Engineer: The target is a ribosomal protein L7Ae/L30e/S12e/Gadd45 domain-containing protein from Erysipelotrichaceae: MQDKVVNSIQMAIRAGKTIRGEGLIPSIINGSSKLVIYTSTIGNNSKKKILNKSKTAGIPAFELDELRFNSISNKAASAYGITDQGFAASLIEKLTSDKSTSADFNLSADTEKK

The starting nanobody, numbered sequentially along its chain, is: QVQLQESGGGLVQAGDSLRLSCAASGRTFGIVLYGWFRQAPGKEREFVAASALSTYYADSVKGRFTISRNNAKNTVYLQMNSLKPEDTAVYYCVASRGFSRDSVRDPDFYDYWGQGTQVTVSS

Predicted complex (target, then binder):
Amino acid sequence: MQDKVVNSIQMAIRAGKTIRGEGLIPSIINGSSKLVIYTSTIGNNSKKKILNKSKTAGIPAFELDELRFNSISNKAASAYGITDQGFAASLIEKLTSDKSTSADFNLSADTEKK
Amino acid sequence: QVQLQESGGGLVQAGDSLRLSCAASGRTFGIVLYGWFRQAPGKEREFVAASALSTYYADSVKGRFTISRNNAKNTVYLQMNSLKPEDTAVYYCVASRGFSRDSVRDPDFYDYWGQGTQVTVSS
Repeated sequence: MQDKVVNSIQMAIRAGKTIRGEGLIPSIINGSSKLVIYTSTIGNNSKKKILNKSKTAGIPAFELDELRFNSISNKAASAYGITDQGFAASLIEKLTSDKSTSADFNLSADTEKK
Repeated sequence: QVQLQESGGGLVQAGDSLRLSCAASGRTFGIVLYGWFRQAPGKEREFVAASALSTYYADSVKGRFTISRNNAKNTVYLQMNSLKPEDTAVYYCVASRGFSRDSVRDPDFYDYWGQGTQVTVSS
């Protein structure tokens, strides 16, 4: 398994550093969650609530495609709040520096060299 | 709490290339989505490109424009190749702490906007 994002979320789960279910929105509001990851198939009302509350709290909220999200756990979940700053920072870096351009590939091979 | 400053605009001829840069400063931790919009005189703001886990492009620029980012420098780039007079516009750097695939093309989804840089492509 080469999915670094999924692996990192799984490690956060094992460390007891995630919140899901009915505790999620309260954890965003009170600052316990530092990052929210939600599935691409989440219901619109839940997505709007997560995005709005996360915006107000000043924390990132990130949609992950369903296949990757479902590989995190076999338990039903639509979103995870990451409650540890270290895990959150590491995940944000992985989520924003992944070379996934091949999935939405632009023909430009001139990536910035440095 | 986040400032975006574009640079690299100018006057070029059709067929030329140009690279725009956008420096983000302030409370940049947690920005997960950067993008570019453009606005030509008398027209609405138009989505150009966005970068999160994947990259997204307007159909009119696919194959010619490439968005990239350097998180260590809090900098976003737009490489624009094979420029056409139709690409003439003010280009705006944009950012959000949220990412939703369905919202990357919606200007109202982005909380932070730069001042814009003019790109003019003459024939």

Analyst: All structures and binding effects here are computed predictions, with no experimental measurements behind them.

Engineer: What does S96D, in the binder's CDR3, do as a first step?

Analyst: It is predicted to be beneficial. Serine has no lasting contact with the target, whereas aspartate forms a salt bridge with target K55, the likely source of the gain. Nearby, binder F109 gains a backbone hydrogen bond to that lysine and binder R97 meets target I59, though binder D111 stops packing against the lysine. S96D enters the working design.

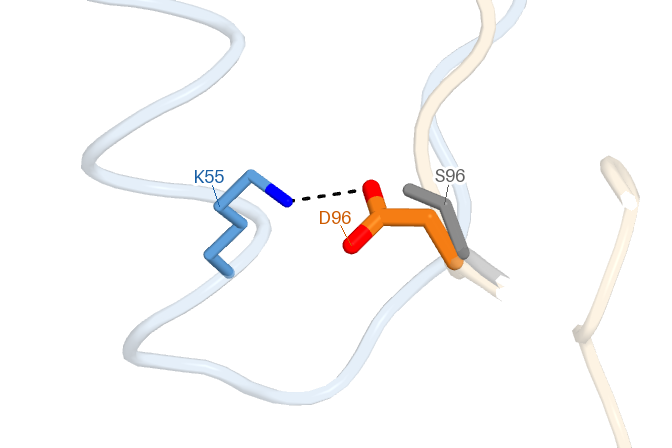
S96D is shown with target K55, with the old side chain in gray, the new one in orange and the target in blue. Dashes in these pictures mark polar contacts in a single prediction; the discussion ignores those that don't recur across predictions.

Engineer: And F109R, in the same loop?

Analyst: That variant is far less likely to bind, by the model. The phenylalanine rests against target L51 while its backbone hydrogen bonds to target K55. With arginine there is no reliable placement of the binder, so its contacts are unknown. Trading a hydrophobic ring for a positive charge beside a leucine and a lysine is plausibly a poor match. F109 stays.

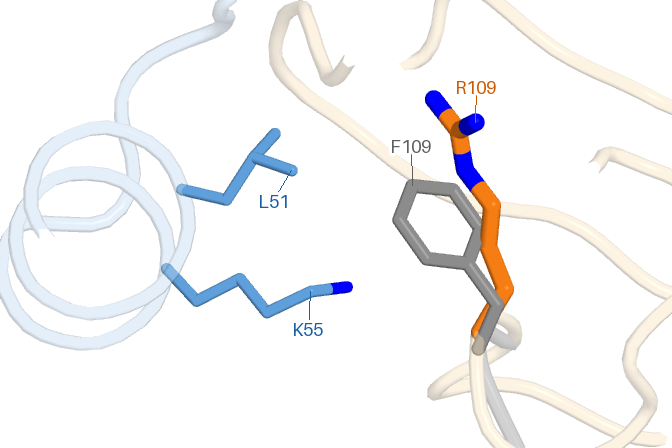
F109R is overlaid on the earlier design's pose, beside target L51 and K55.

Engineer: What happens with G30K in CDR1?

Analyst: The result is expected to be a weaker binder. Glycine only grazes target P60 and I92. Lysine packs against P60 and hydrogen bonds to the backbone of target G58, but the binder shifts and its F29 loses contact with I92. Making room for a long side chain may cost more than the new contacts return, so the glycine is kept.

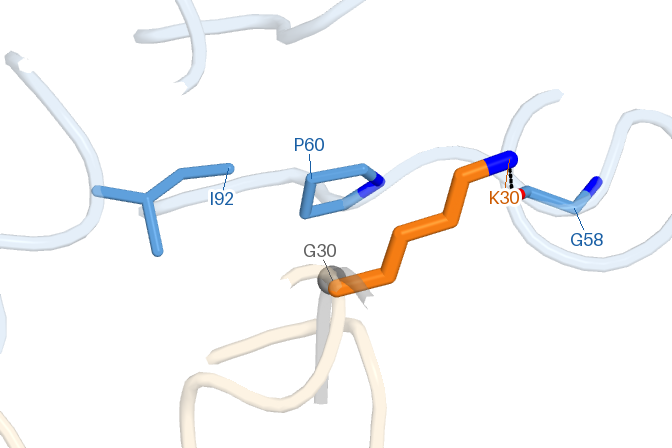
G30K is shown with target G58, P60 and I92.

Engineer: How does R97F in CDR3 fare?

Analyst: It is predicted to be deleterious. Arginine lies against target G58 and I59 and shares a backbone hydrogen bond with target A61. Phenylalanine keeps all of that and adds packing against target P60, so the contacts do not explain the loss. The working design retains R97.

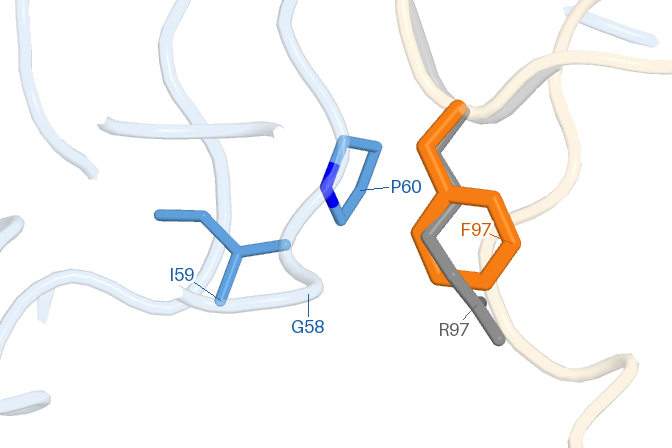
R97F is shown beside target G58, I59 and P60.

Engineer: The next step combines G98R, R101S and D111L, all in CDR3. What comes of it?

Analyst: Together they make the design more likely to bind, by the model. Glycine 98 only brushes target L51 and A61, while arginine lies along the target helix at L51, S54 and K55 and hydrogen bonds to the L51 backbone, despite the like charge of K55. Serine 101 keeps the backbone hydrogen bond to target E63 and adds another bond to it. Leucine 111 gives up the aspartate's salt bridge with K55 and hardly reaches that residue.

The binder also shifts. Its N71 gains a backbone hydrogen bond to target D98, and its R97 meets target P60. Binder D96 loses its salt bridge, binder S100 its bond to target E63, and binder F109 its packing against target L51. No single change can take the credit, and all three are carried forward.

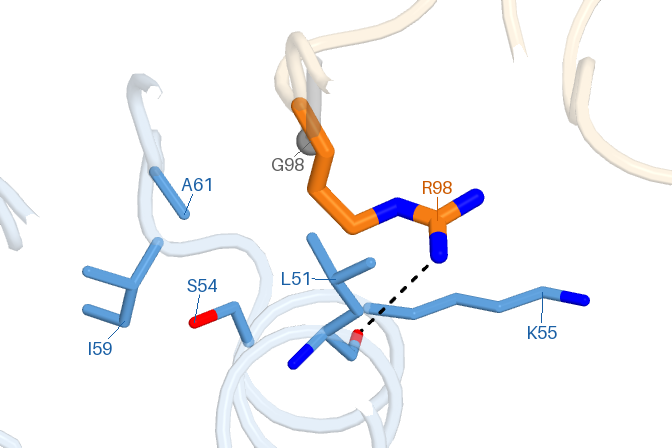
G98R is shown with target L51, S54, K55, I59 and A61.

Engineer: What about Y56S in CDR2?

Analyst: It is predicted to be neutral. Tyrosine leans on target E112, near the end of the chain, while serine finds no stable partner and the pose moves. That suggests the tyrosine's contact is worth little. The working design is unchanged.

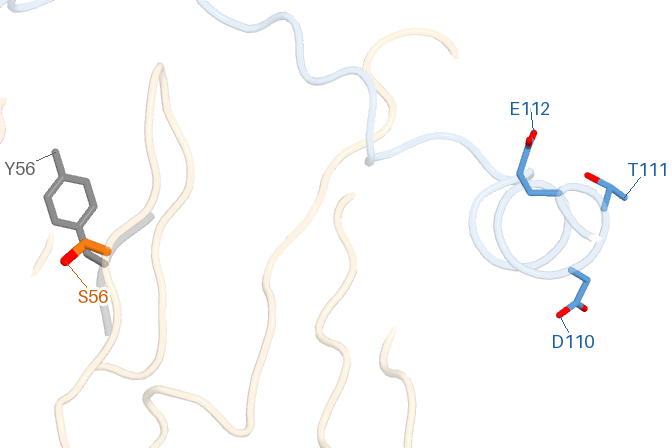
Y56S is shown near target D110, T111 and E112.

Engineer: And Y56Q at the same position?

Analyst: This variant is about as likely to bind as the working design, by the model. Glutamine also lets go of target E112. As the pose shifts, binder N71 loses its backbone bond to target D98, and binder D102 approaches the like charge of target E63. These differences seem to matter little overall, and the change is not kept.

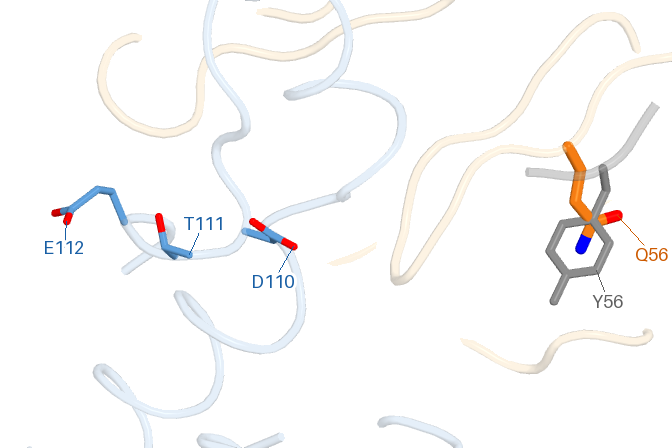
Y56Q is shown alongside target D110, T111 and E112.

Engineer: What does L53E do, also in CDR2?

Analyst: It is expected to give a stronger binder. Leucine packs against target F62 and L95. Glutamate preserves both contacts, presumably through the hydrocarbon part of its side chain, and adds a salt bridge with target R68. That charge pair probably outweighs the loss of the backbone bond from binder N71 to target D98. L53E joins the working design.

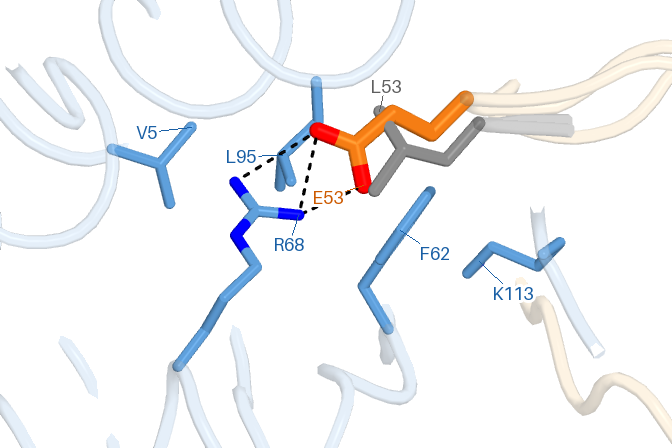
L53E is shown among target V5, F62, R68, L95 and K113.

Engineer: Back in CDR3, how does R98V compare?

Analyst: The predicted effect is neutral. Valine loses arginine's hydrogen bond to the target L51 backbone and its contact with S54, but still packs against target L51 and K55 and adds A61. With the like charge gone, K55 regains its salt bridge to binder D96 and picks up packing and a backbone hydrogen bond from binder F109. The gains and losses appear to cancel, and R98 stays.

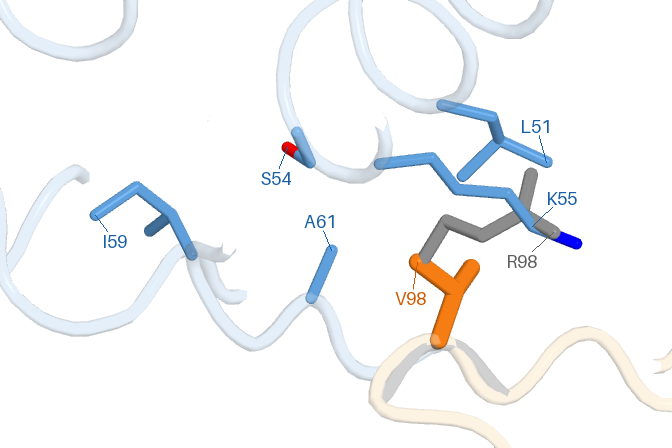
R98V is shown with target L51, S54, K55, I59 and A61.

Engineer: What is the outcome for Y56V in CDR2?

Analyst: It is expected to bind about equally well. In the current working design the tyrosine has no persistent target contact, and neither does valine, although the pose shifts. With serine and glutamine also tolerated, this position seems to contribute little. The change is set aside.

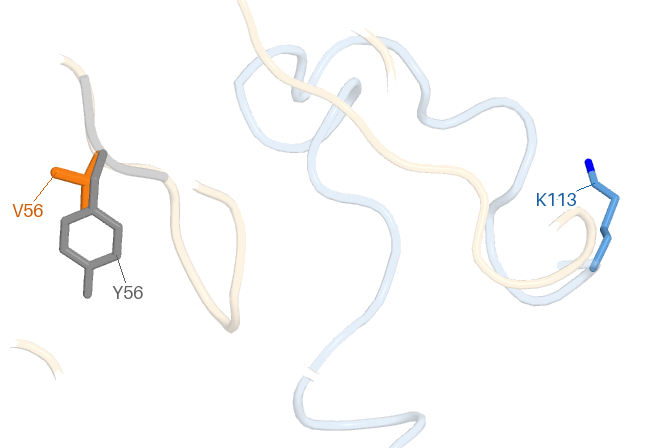
Y56V is shown near target K113.

Engineer: S101R restores the starting residue in CDR3. What follows?

Analyst: The reversal is predicted to be neutral. Arginine keeps the backbone hydrogen bond to target E63, loses serine's additional bond, and reaches target K114. Binder S100 now bonds to E63, while binder A52 loses target F62 and binder E53 loses its salt bridge with target R68. The backbone bond, which both residues make, may be what matters here. S101 remains.

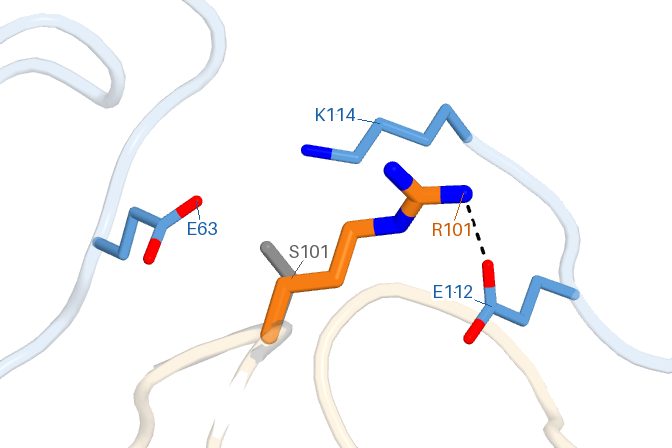
S101R is shown with target E63, E112 and K114.

Engineer: And S100T, next door?

Analyst: By the model, binding is about as likely as before. Serine only skims target Y38, K47, L51 and E63. Threonine hydrogen bonds to K47 and E63 and packs against K47 and L51, and binder R69 gains a bond to the backbone of target T96. The contacts do not explain why this brings no benefit. The working design keeps serine.

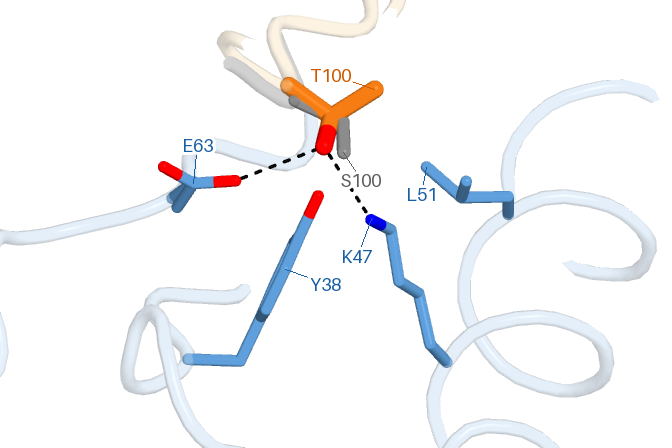
S100T is shown among target Y38, K47, L51 and E63.

Engineer: What about V32A, T55I and S100G together, one in each CDR?

Analyst: The combination is predicted to be strongly deleterious. Beforehand, binder V32 nestles against target F62, I92 and T96, while binder T55 is only marginally in touch with target D110 and binder S100 has just its light contacts. Afterward, no dependable bound arrangement emerges. Shrinking the valine could leave a hydrophobic gap, and glycine could loosen CDR3, but the three effects cannot be separated. None is kept.

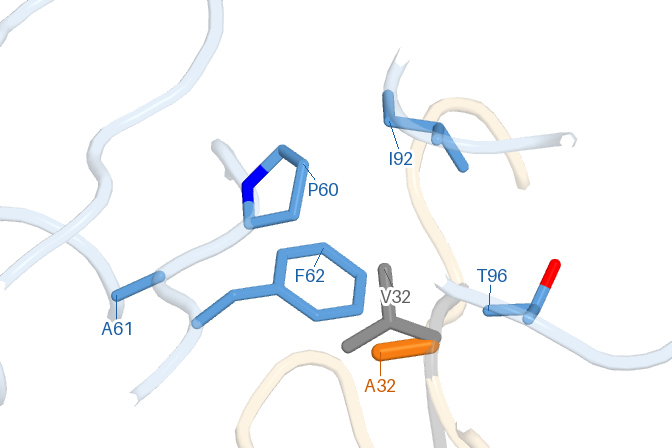
V32A is shown with target P60, A61, F62, I92 and T96.

Engineer: How does a step with F29S, E53L and R98F turn out?

Analyst: That design is expected to be a much weaker binder. In CDR1, F29 covers Q85, A89 and I92 on a target helix, and serine holds none of them. Leucine 53 gives up the salt bridge with target R68, though it packs against target F62, R68 and L95 and makes a backbone hydrogen bond to target K99. Phenylalanine 98 contacts target L51 and A61, but lacks arginine's hydrogen bond and its packing against S54 and K55. Losing the ring at 29 is a plausible contributor, though that change is not isolated. All three are dropped.

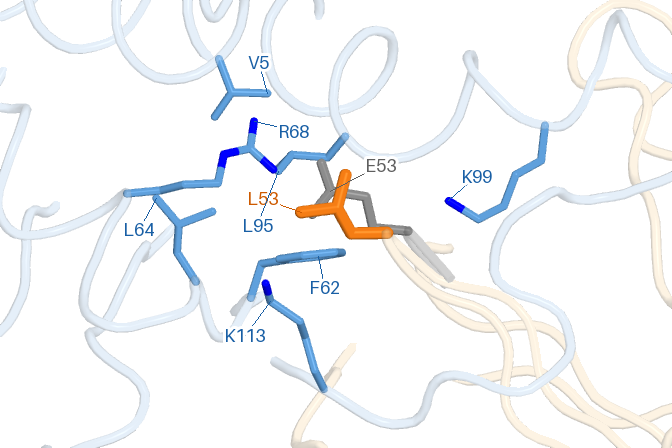
E53L is shown with target V5, F62, L64, R68, L95, K99 and K113.

Engineer: What does V32L do by itself in CDR1?

Analyst: It is predicted to be neutral. Leucine keeps valine's contacts with target F62 and I92, and exchanges T96 for P60, A61 and L95. The pose shifts, with binder E53 gaining a backbone hydrogen bond to target L95 and binder S100 bonding to target E63. However, binder A52 leaves F62 and binder D102 nears the like charge of E63. The larger side chain seems to fit without net gain, so valine stays.

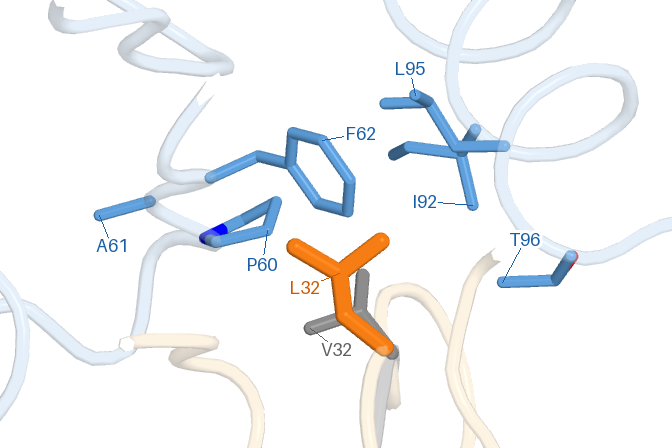
V32L is shown among target P60, A61, F62, I92, L95 and T96.

Engineer: And V32I?

Analyst: It is expected to be neither a stronger nor a weaker binder. Isoleucine retains target F62 and T96 and trades I92 for P60. Binder E53 and S100 gain the same bonds as with leucine, and binder R98 meets target A61, while binder A52 again loses F62. The site apparently accepts several branched hydrophobic residues. The change is not adopted.

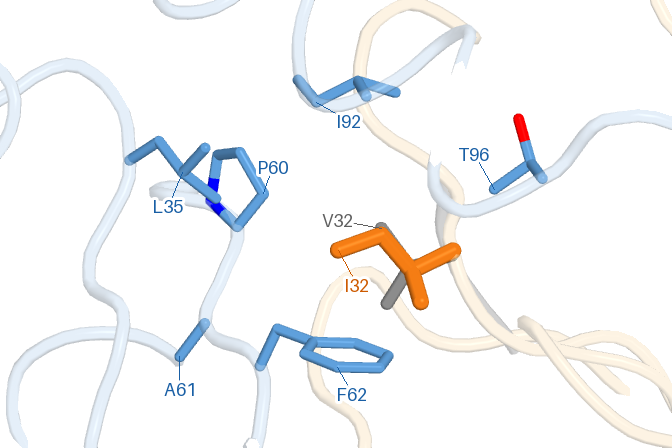
V32I is shown with target L35, P60, A61, F62, I92 and T96.

Engineer: Which design is best overall?

Analyst: The one carrying L53E, S96D, G98R, R101S and D111L. By the model, it is far more likely to bind than the starting nanobody, and its interface is predicted with confidence. Its sequence is: QVQLQESGGGLVQAGDSLRLSCAASGRTFGIVLYGWFRQAPGKEREFVAASAESTYYADSVKGRFTISRNNAKNTVYLQMNSLKPEDTAVYYCVADRRFSSDSVRDPDFYLYWGQGTQVTVSS

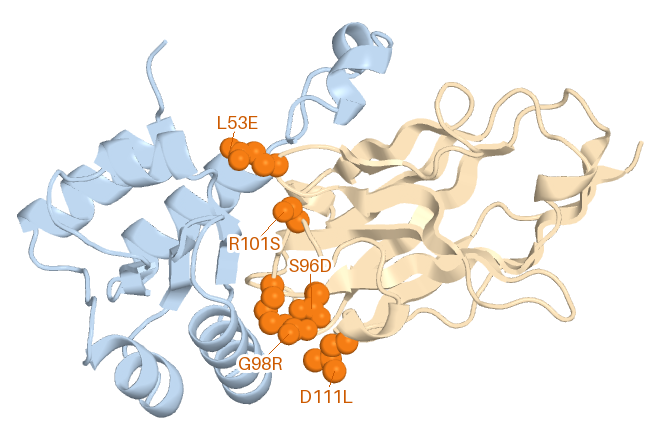
The whole final complex is shown with the target in pale blue, the binder in pale orange and the side chains that differ from the start as orange spheres.

Engineer: What does this target want from a binder?

Analyst: The predictions favor a CDR3 that pairs its backbone with the target strand at A61 and E63, through binder R97 and F99. Hydrophobic packing surrounds that pairing: binder F99, A52 and a valine, leucine or isoleucine at 32 meet target F62, and the ring of binder F29 covers target A89 and I92. Framework R69 and N71 hold target T96.

They also favor acidic side chains facing the target's basic ones, with binder E53 at target R68 and binder D102 at target K47. Aspartate at binder 96 helps when introduced, though its bridge to target K55 does not persist. Arginine or valine serves at binder 98 against the target's L51 helix, serine or arginine at 101, and serine or threonine at 100, while 56 is permissive.

The changes to avoid in the binder are lysine at 30, phenylalanine at 97 and especially arginine at 109. Shrinking F29 or V32 also looks risky, though that evidence comes only from combined changes.